# Antibody side chains at the interface with a Thermotogae putative sterol carrier protein

A leucine sitting just past the end of a β-strand was the most distinctive residue of this site, a hydrophobic side chain that met two of the starting antibody's aromatic rings. The target was a putative sterol carrier protein from Thermotogae, and the binder was an Fv.

Target: MTLKDALEKIGNLNPETLEGIEGCFSFRINDGDPEEFAVVIASGRAEILLNGEKSDCLVETDIETFRDVLEGSISPLSAFMSGRIKISGDLSHAMKLSKLLGGV

Starting design: VH: QVQLVQSGAEVKKPGASVKVSCKASGYPFDFHESSWVRQAPGQGIEWMGWIYPAIDRTNYAQKVQGRVTMTTDRSTSTAYMDLRSLRSDDTAVYYCARIPGERYISSQGYDPEDVWGQGTTVTVSS VL: DVVMTQSPLSLPVTLGQPASISCRSSQSLDYWEGNNLLNWFQQRPGQSPRRLIYKASNRASGVPDRFSGSGSGTDFTLKISRVEAEDVGFYYCMQTVQGSYTFGGGTKVEIK

Backbone model:
């Protein structure tokens, strides 16, 4: 699964998966193309912005970990606990990130 | 039908403020930048800034930084541009616009069509 | 800010002849997947602007095929293959690669 494919799947998440989630979740994928993007969630929609806007929550990882999480090979929590994902900013969004990333 | 409808013409004195409204219809307002530009008489087009309603994010041109505030009312799909400390060289026609960029938006569809308001003439004179 | 420089500033043309407008940016407009985020706008007298070209070379909906855009990086061109009377007006390039957008100074096209 390419990063472009992953971003398209995130943008197509159904409203039920997005229920209870609003905010801007920035991603820095150190070996990705794009290397930075944000997922904006509002009004039951997820949209991808391709510049590194400041956000409620910043997720830093690599493409392998990002792919593994989206494919279900590792849970978002396990990736965070093992240090494969670094989360900074408003950590109250951590469970929302798990739901978002796990729903792909 | 996709459209932007702006508030009417304004005449102001130097030092006053003006707030121009721009009501959007026919597209998902929350997920599109609303840009503001202006054009002084006999001059070119000058970009002033944009606002992205879903995350209340703004970017202002350096020339107007500190004097402009852009806001939205998401419930009415209306953008506002408030320009303070008016000077005579702020006399212009002010436009709001949706100018879709290559900022990747989900498979909800990329609509490359730009949409412009009719313009609002602001005259600043003593 | 990215500076956008247009030439010529005034372009008198004969009906049915080609016209060419140049736009140069102070920084590369190359973006994700090799797209160049350069737009061309037309403003007819007394009207709001409208976009002719996006991503350097894509015609917007309803734009006649006599309009074409080309270029990459910092150098871009708008061409009108055969100028018609309704093509009179001002033309502007605009970059959207940076969060702070900028227009070129404009080119006046007129029939001589």

All structures and outcomes were computed rather than measured, with each effect judged by comparing predicted interfaces. H: and L: mark the binder's heavy and light chains, each numbered sequentially; unprefixed residues belong to the target.

## H:p.Tyr104Lys + H:p.Ile105Phe

With both CDR-H3 swaps included, the candidate was predicted to outbind the starting design. The old residues had only grazed the target. H:Lys104 rested against Leu49, while H:Phe105 nestled among helix residues Lys4, Leu7 and Glu8, plus Ile48 and Leu50, and formed a backbone-to-backbone hydrogen bond with Ile48. The ring plausibly filled space between helix and strand, though neither swap was tested alone. Both were kept.

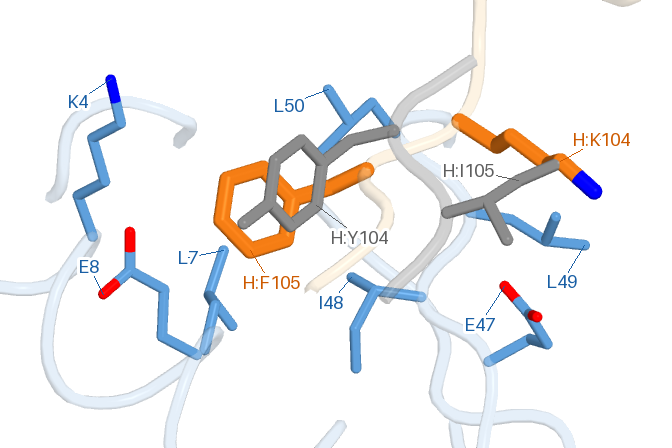
H:p.Tyr104Lys + H:p.Ile105Phe, with old side chains gray, new ones orange, and target residues including Leu7, Ile48 and Leu49 blue. In every panel, a dashed line is a polar contact in that particular model; a bond that most other predictions lack is treated as absent in the text.

## H:p.Arg103Lys

Modelling this CDR-H3 swap suggested essentially unchanged binding, so arginine stayed. Both residues touched Asn51 and hydrogen-bonded to Leu50 through the backbone, a bond that needs no particular side chain.

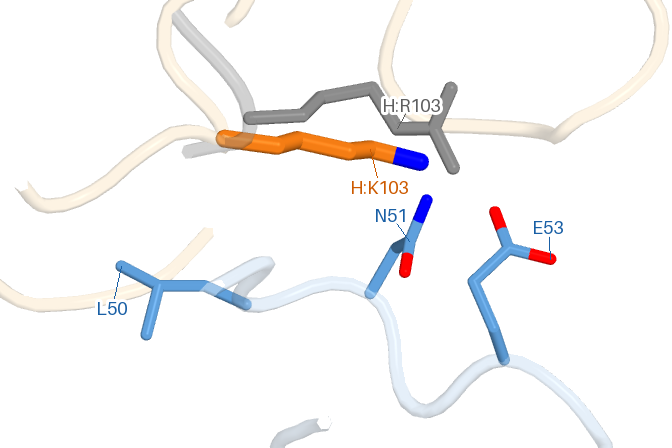
H:p.Arg103Lys beside Leu50, Asn51 and Glu53.

## H:p.Tyr52Phe + H:p.Ala54Ser

Predicted affinity after these CDR-H2 swaps stood below that of the best design so far, and both were dropped. H:Phe52 retained the Leu49 contact, and H:Ser54, like alanine, hardly reached Val40 and Ala42. H:Phe31 even gained Val40, so the contacts did not explain the decline.

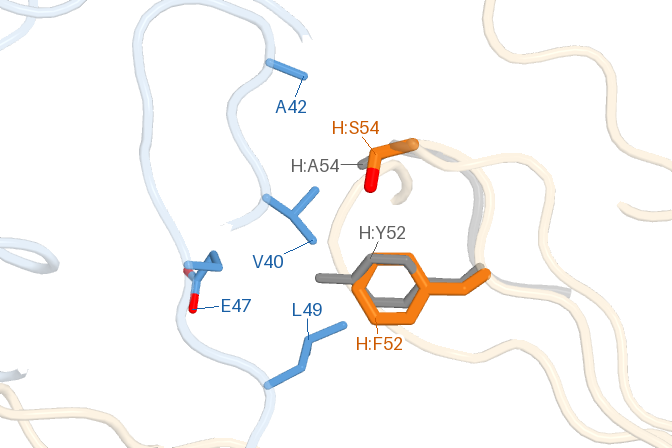
H:p.Tyr52Phe + H:p.Ala54Ser near Val40, Ala42 and Leu49.

## H:p.Phe31Tyr + H:p.Arg103Leu

For this pair, binding was expected to fall sharply. In CDR-H1, H:Phe31 had lain against Ala42, Arg45 and Glu47; tyrosine preserved those contacts and added hydrogen bonds to the Ala42 and Ser43 backbone. H:Leu103 kept arginine's contacts but removed its charge. Either a partly buried hydroxyl or the lost charge might have been costly. Neither swap was kept.

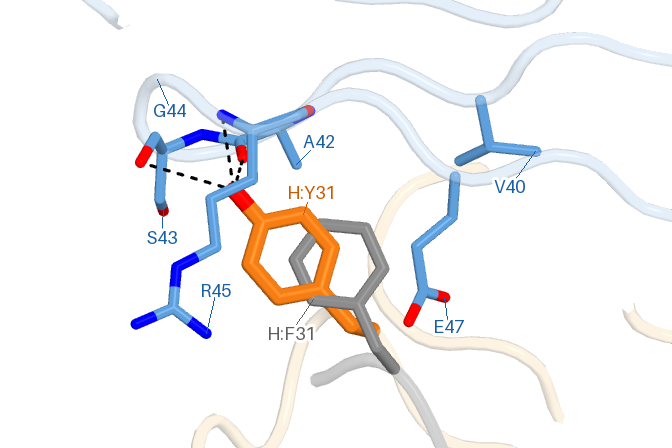
H:p.Phe31Tyr among Ala42, Ser43, Arg45 and Glu47.

## H:p.Pro28Ala + H:p.Phe31Tyr

This CDR-H1 candidate's modelled engagement with the target faded, and it was set aside. H:Ala28 skimmed Arg45 as proline had, while H:Tyr31 added a Val40 contact and hydrogen bonds to the Ala42 and Arg45 backbone. A second loss involving tyrosine hinted that its bonds did not repay the cost of stripping water from the hydroxyl, although removing proline could also have loosened the loop.

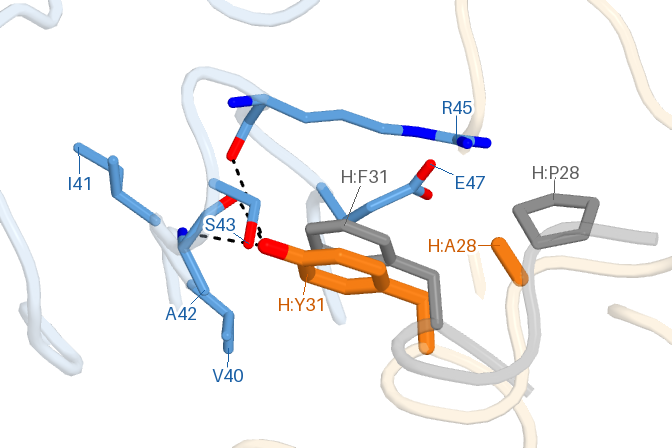
H:p.Pro28Ala + H:p.Phe31Tyr near Val40, Ala42 and Arg45.

## H:p.Asp30Gln

With this CDR-H1 swap, the binder was predicted to track the best design so far closely. Glutamine hydrogen-bonded to Ser43, which aspartate had scarcely reached. Competition from water may have made that bond worth little, and aspartate stayed.

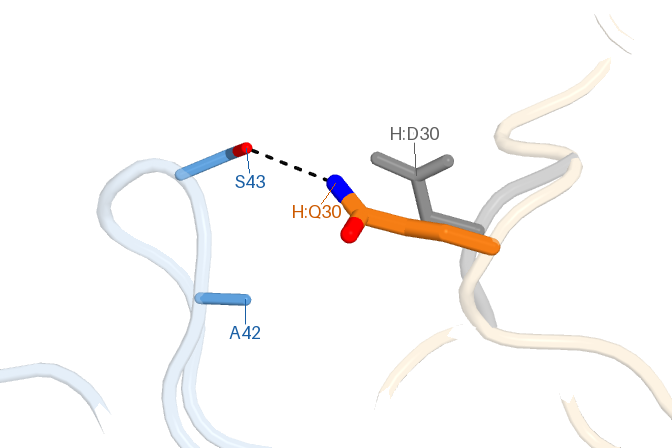
H:p.Asp30Gln beside Ala42 and Ser43.

## L:p.Tyr31Leu

Modelling this CDR-L1 swap suggested poorer binding, so it was discarded. Tyrosine had covered Leu50 and hydrogen-bonded to its backbone. Leucine touched Leu50 and Asn51 without that bond; meanwhile H:Lys104 lost Leu49 and H:Ser107 lost its bond to Asn12. A flat ring may have suited Leu50 better than a branched side chain.

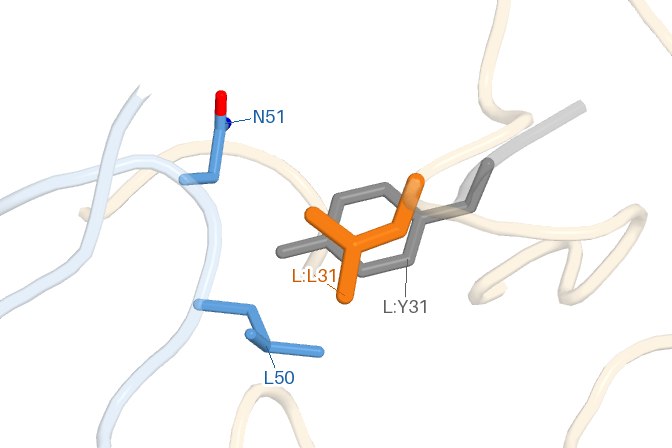
L:p.Tyr31Leu against Leu50 and Asn51.

## H:p.Pro28Ala + H:p.Phe105Tyr

Computed affinity after these swaps lay below that of the best design so far. The pose shifted, leaving H:Ala28 without a stable contact. H:Tyr105 touched Glu8, Gly11 and Ile48, but gave up Lys4, Leu7, Leu50 and the backbone bond to Ile48. The hydroxyl perhaps fitted poorly in that largely nonpolar niche, though its effect was not isolated. Both were dropped.

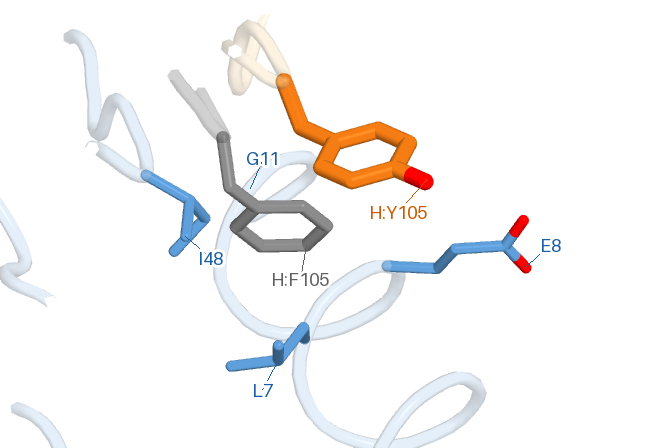
H:p.Phe105Tyr near Leu7, Glu8, Gly11 and Ile48, with the old binder laid onto the new pose.

## H:p.Glu102Gln + L:p.Tyr31Phe

For this pair, binding was expected to rise, and both swaps were carried forward. L:Phe31 still covered Leu50, so tyrosine's hydrogen bond appeared dispensable. In CDR-H3, neither H:Glu102 nor H:Gln102 made lasting contact. Shedding negative charge near a site with several acidic residues might have helped, but the contacts offered no clear explanation.

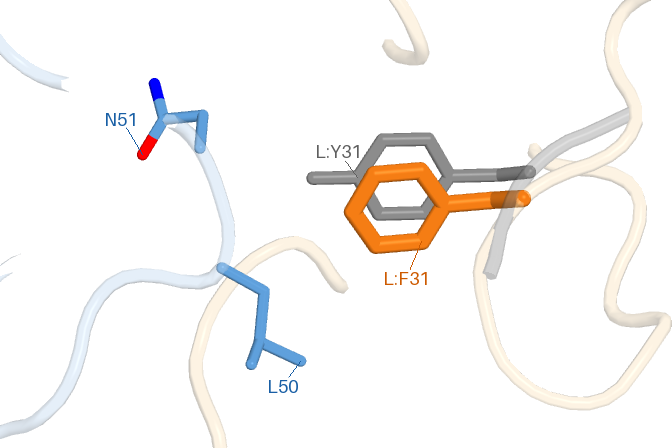
L:p.Tyr31Phe beside Leu50 and Asn51.

## H:p.Phe31Glu

This candidate's predicted engagement faded severely, and phenylalanine stayed. Glutamate formed a salt bridge with Arg45 but surrendered the ring's packing across Val40, Ala42, Arg45 and Glu47. As a lone swap, it argued that covering this patch mattered more than pairing with its positive charge.

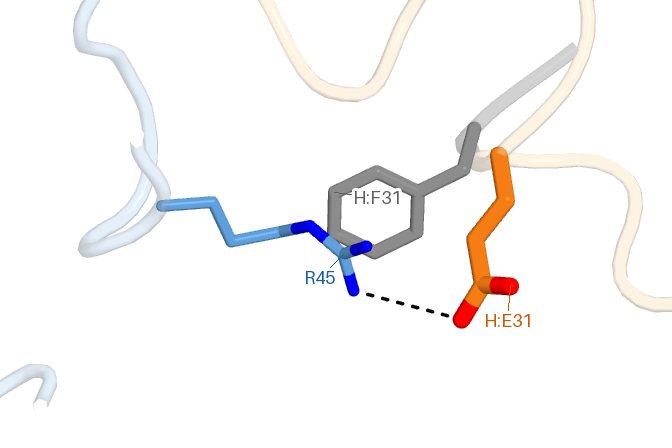
H:p.Phe31Glu beside Arg45, with the old binder laid onto the new pose.

## H:p.Phe31Tyr + H:p.Ala54Trp

With these swaps included, the binder was predicted to fall far short of the best design so far. H:Trp54, much bulkier than alanine, occupied the patch of Val40, Ala42, Arg45 and Glu47, while H:Tyr31 retained only Arg45. The rings seemed to compete for one surface, and neither was kept.

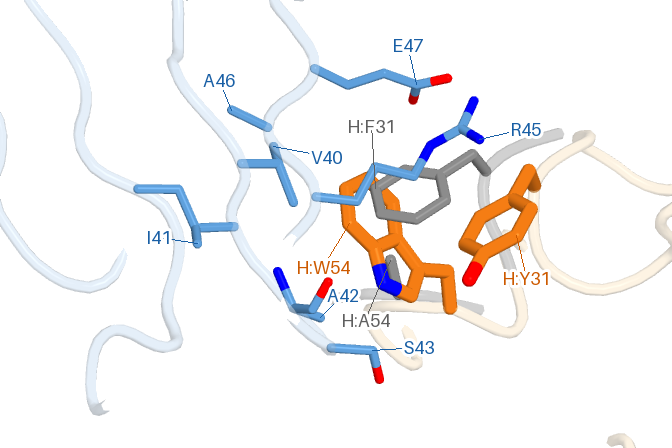
H:p.Phe31Tyr + H:p.Ala54Trp around Val40, Ala42, Arg45 and Glu47.

## H:p.Tyr52Asn + L:p.Phe31Leu

Modelling this pair pointed to poorer binding, and it was dropped. H:Asn52 lost tyrosine's hold on Leu49, as did the unchanged H:Lys104, and H:Phe31 lost Ala42 and Glu47. L:Leu31 kept Leu50 and added Asn51. New polar bonds from H:Arg103 apparently could not make up for the lost aromatic packing.

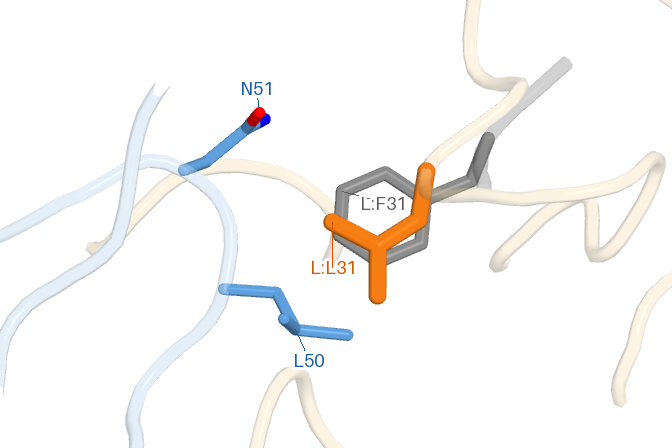
L:p.Phe31Leu next to Leu50 and Asn51.

## H:p.Ile55Phe + L:p.Trp32Tyr

Predicted affinity after these swaps stood below that of the best design so far, so neither was retained. In CDR-H2, H:Phe55 added Leu49 to isoleucine's Cys24 and Val40 contacts. In CDR-L1, L:Tyr32 kept Asp33, Pro34 and Leu50 but lost Lys4, perhaps because spanning them all required tryptophan's larger ring system. Either swap could have been responsible.

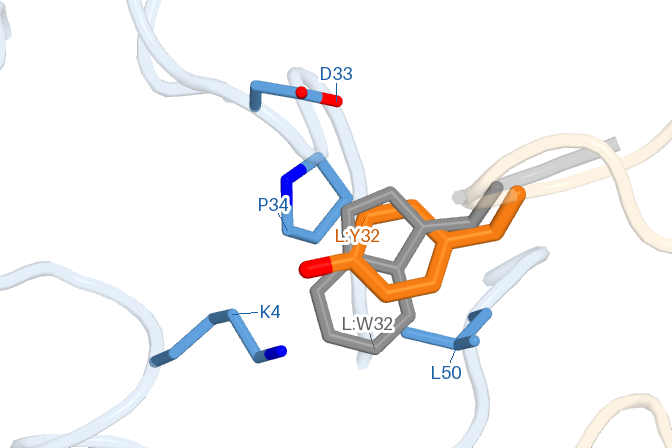
L:p.Trp32Tyr among Lys4, Asp33, Pro34 and Leu50.

## H:p.Ile55Phe + L:p.Phe31Ile

For this candidate, binding was expected to drop steeply. H:Phe55 held Val40 but lost Cys24, while L:Ile31 touched Asn51 as well as Leu50. The result fitted a preference for a ring at L:31, though these modest contact changes did not explain its size. Both were discarded.

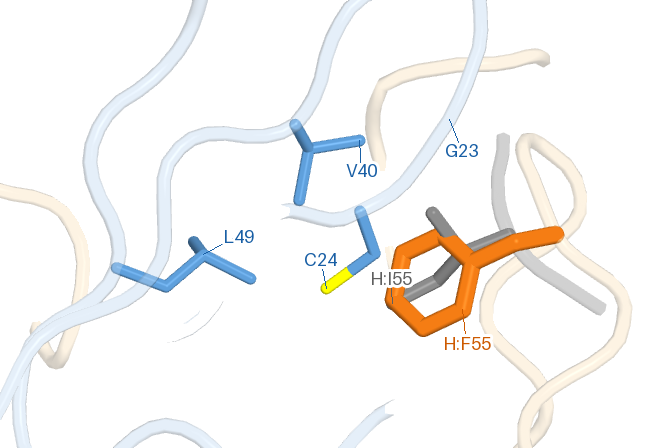
H:p.Ile55Phe near Cys24, Val40 and Leu49.

## H:p.Pro28Phe

This candidate's modelled engagement intensified, making it the best design so far. Proline had only brushed Arg45, whereas phenylalanine lay against both Ser43 and Arg45. H:Phe31 also gained Ala46, and H:Ser107 gained Glu8. Aromatic faces pack well against arginine, and the added reach probably extended CDR-H1's grip.

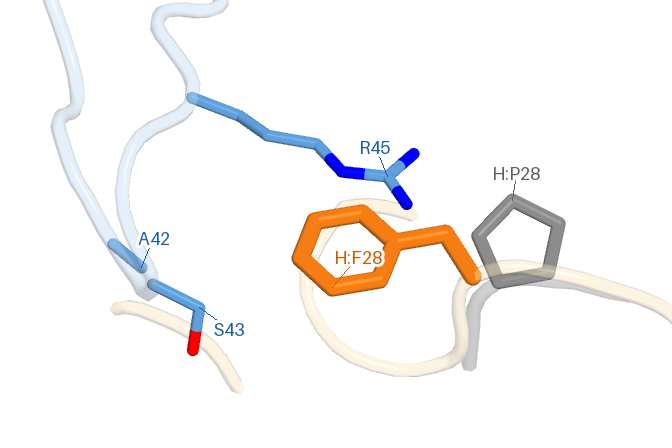
H:p.Pro28Phe beside Ala42, Ser43 and Arg45.

## H:p.Phe28Pro + H:p.Lys104Arg

With this pair included, the binder was predicted to underperform the best design so far. Restoring proline undid the packing just gained, which alone might account for the loss. H:Arg104 kept lysine's salt bridge to Glu47, but lost its packing against Glu47 and Leu49 and brought positive charge near Arg45. Neither was kept.

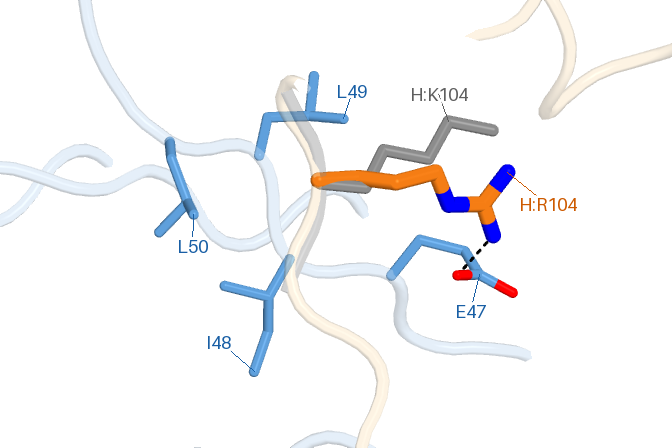
H:p.Lys104Arg along Glu47, Ile48, Leu49 and Leu50.

## H:p.Phe28Trp + H:p.Ser107Lys

Modelling these swaps suggested weaker binding, and both were dropped. H:Trp28 held Arg45 but lost Ser43. In CDR-H3, H:Lys107 added a salt bridge to serine's existing Glu8 contact, yet H:Phe31 lost Ala46 and H:Lys104 no longer packed against Glu47. The extra bulk may have disturbed the neighbouring fit.

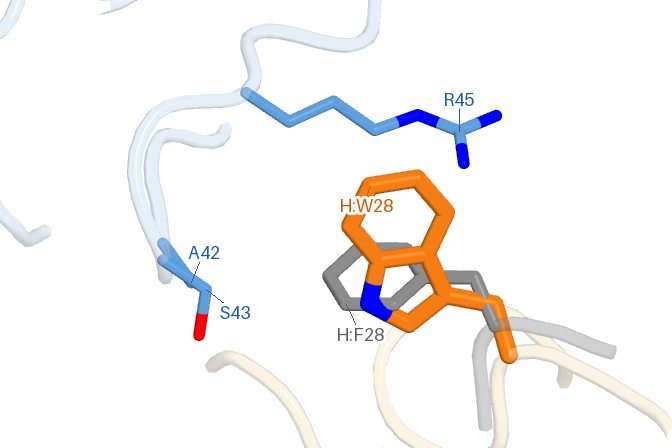
H:p.Phe28Trp near Ala42, Ser43 and Arg45.

## The final design and what this target wants

The overall best carried H:p.Pro28Phe + H:p.Glu102Gln + H:p.Tyr104Lys + H:p.Ile105Phe + L:p.Tyr31Phe. It was predicted to bind far better than the start, with moderate confidence in the modelled interface.

Final design: VH: QVQLVQSGAEVKKPGASVKVSCKASGYFFDFHESSWVRQAPGQGIEWMGWIYPAIDRTNYAQKVQGRVTMTTDRSTSTAYMDLRSLRSDDTAVYYCARIPGQRKFSSQGYDPEDVWGQGTTVTVSS VL: DVVMTQSPLSLPVTLGQPASISCRSSQSLDFWEGNNLLNWFQQRPGQSPRRLIYKASNRASGVPDRFSGSGSGTDFTLKISRVEAEDVGFYYCMQTVQGSYTFGGGTKVEIK

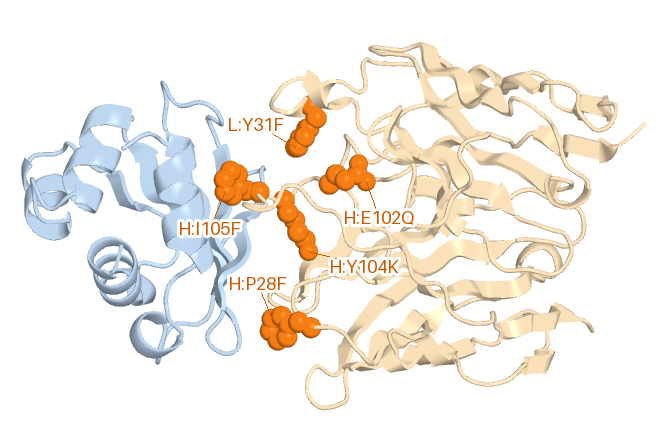
The final complex, with the target pale blue, the binder pale orange and side chains that differ from the start as orange spheres.

The predictions favored phenylalanine at H:105 between helix and strand, at H:31 across Val40, Ala42 and Arg45 to Glu47, and at H:28 against Ser43 and Arg45. Around Leu50 they favored a ring at L:31 and tryptophan at L:32. H:Tyr52 and H:Ile55 together covered Cys24, Val40 and Leu49, while H:Lys104 combined packing with a salt bridge to Glu47. Lone swaps supported the preferences at H:28, H:31 and L:31; the others rested on paired swaps.

The predictions disfavored glutamate at H:31 and branched aliphatic residues at L:31. Candidates with tyrosine at H:31 or H:105, or bulky rings at H:54 or H:55, also fared worse, always alongside another swap. Overall, the predictions favored well-fitted aromatic coverage over extra hydrogen bonds or salt bridges gained at its expense.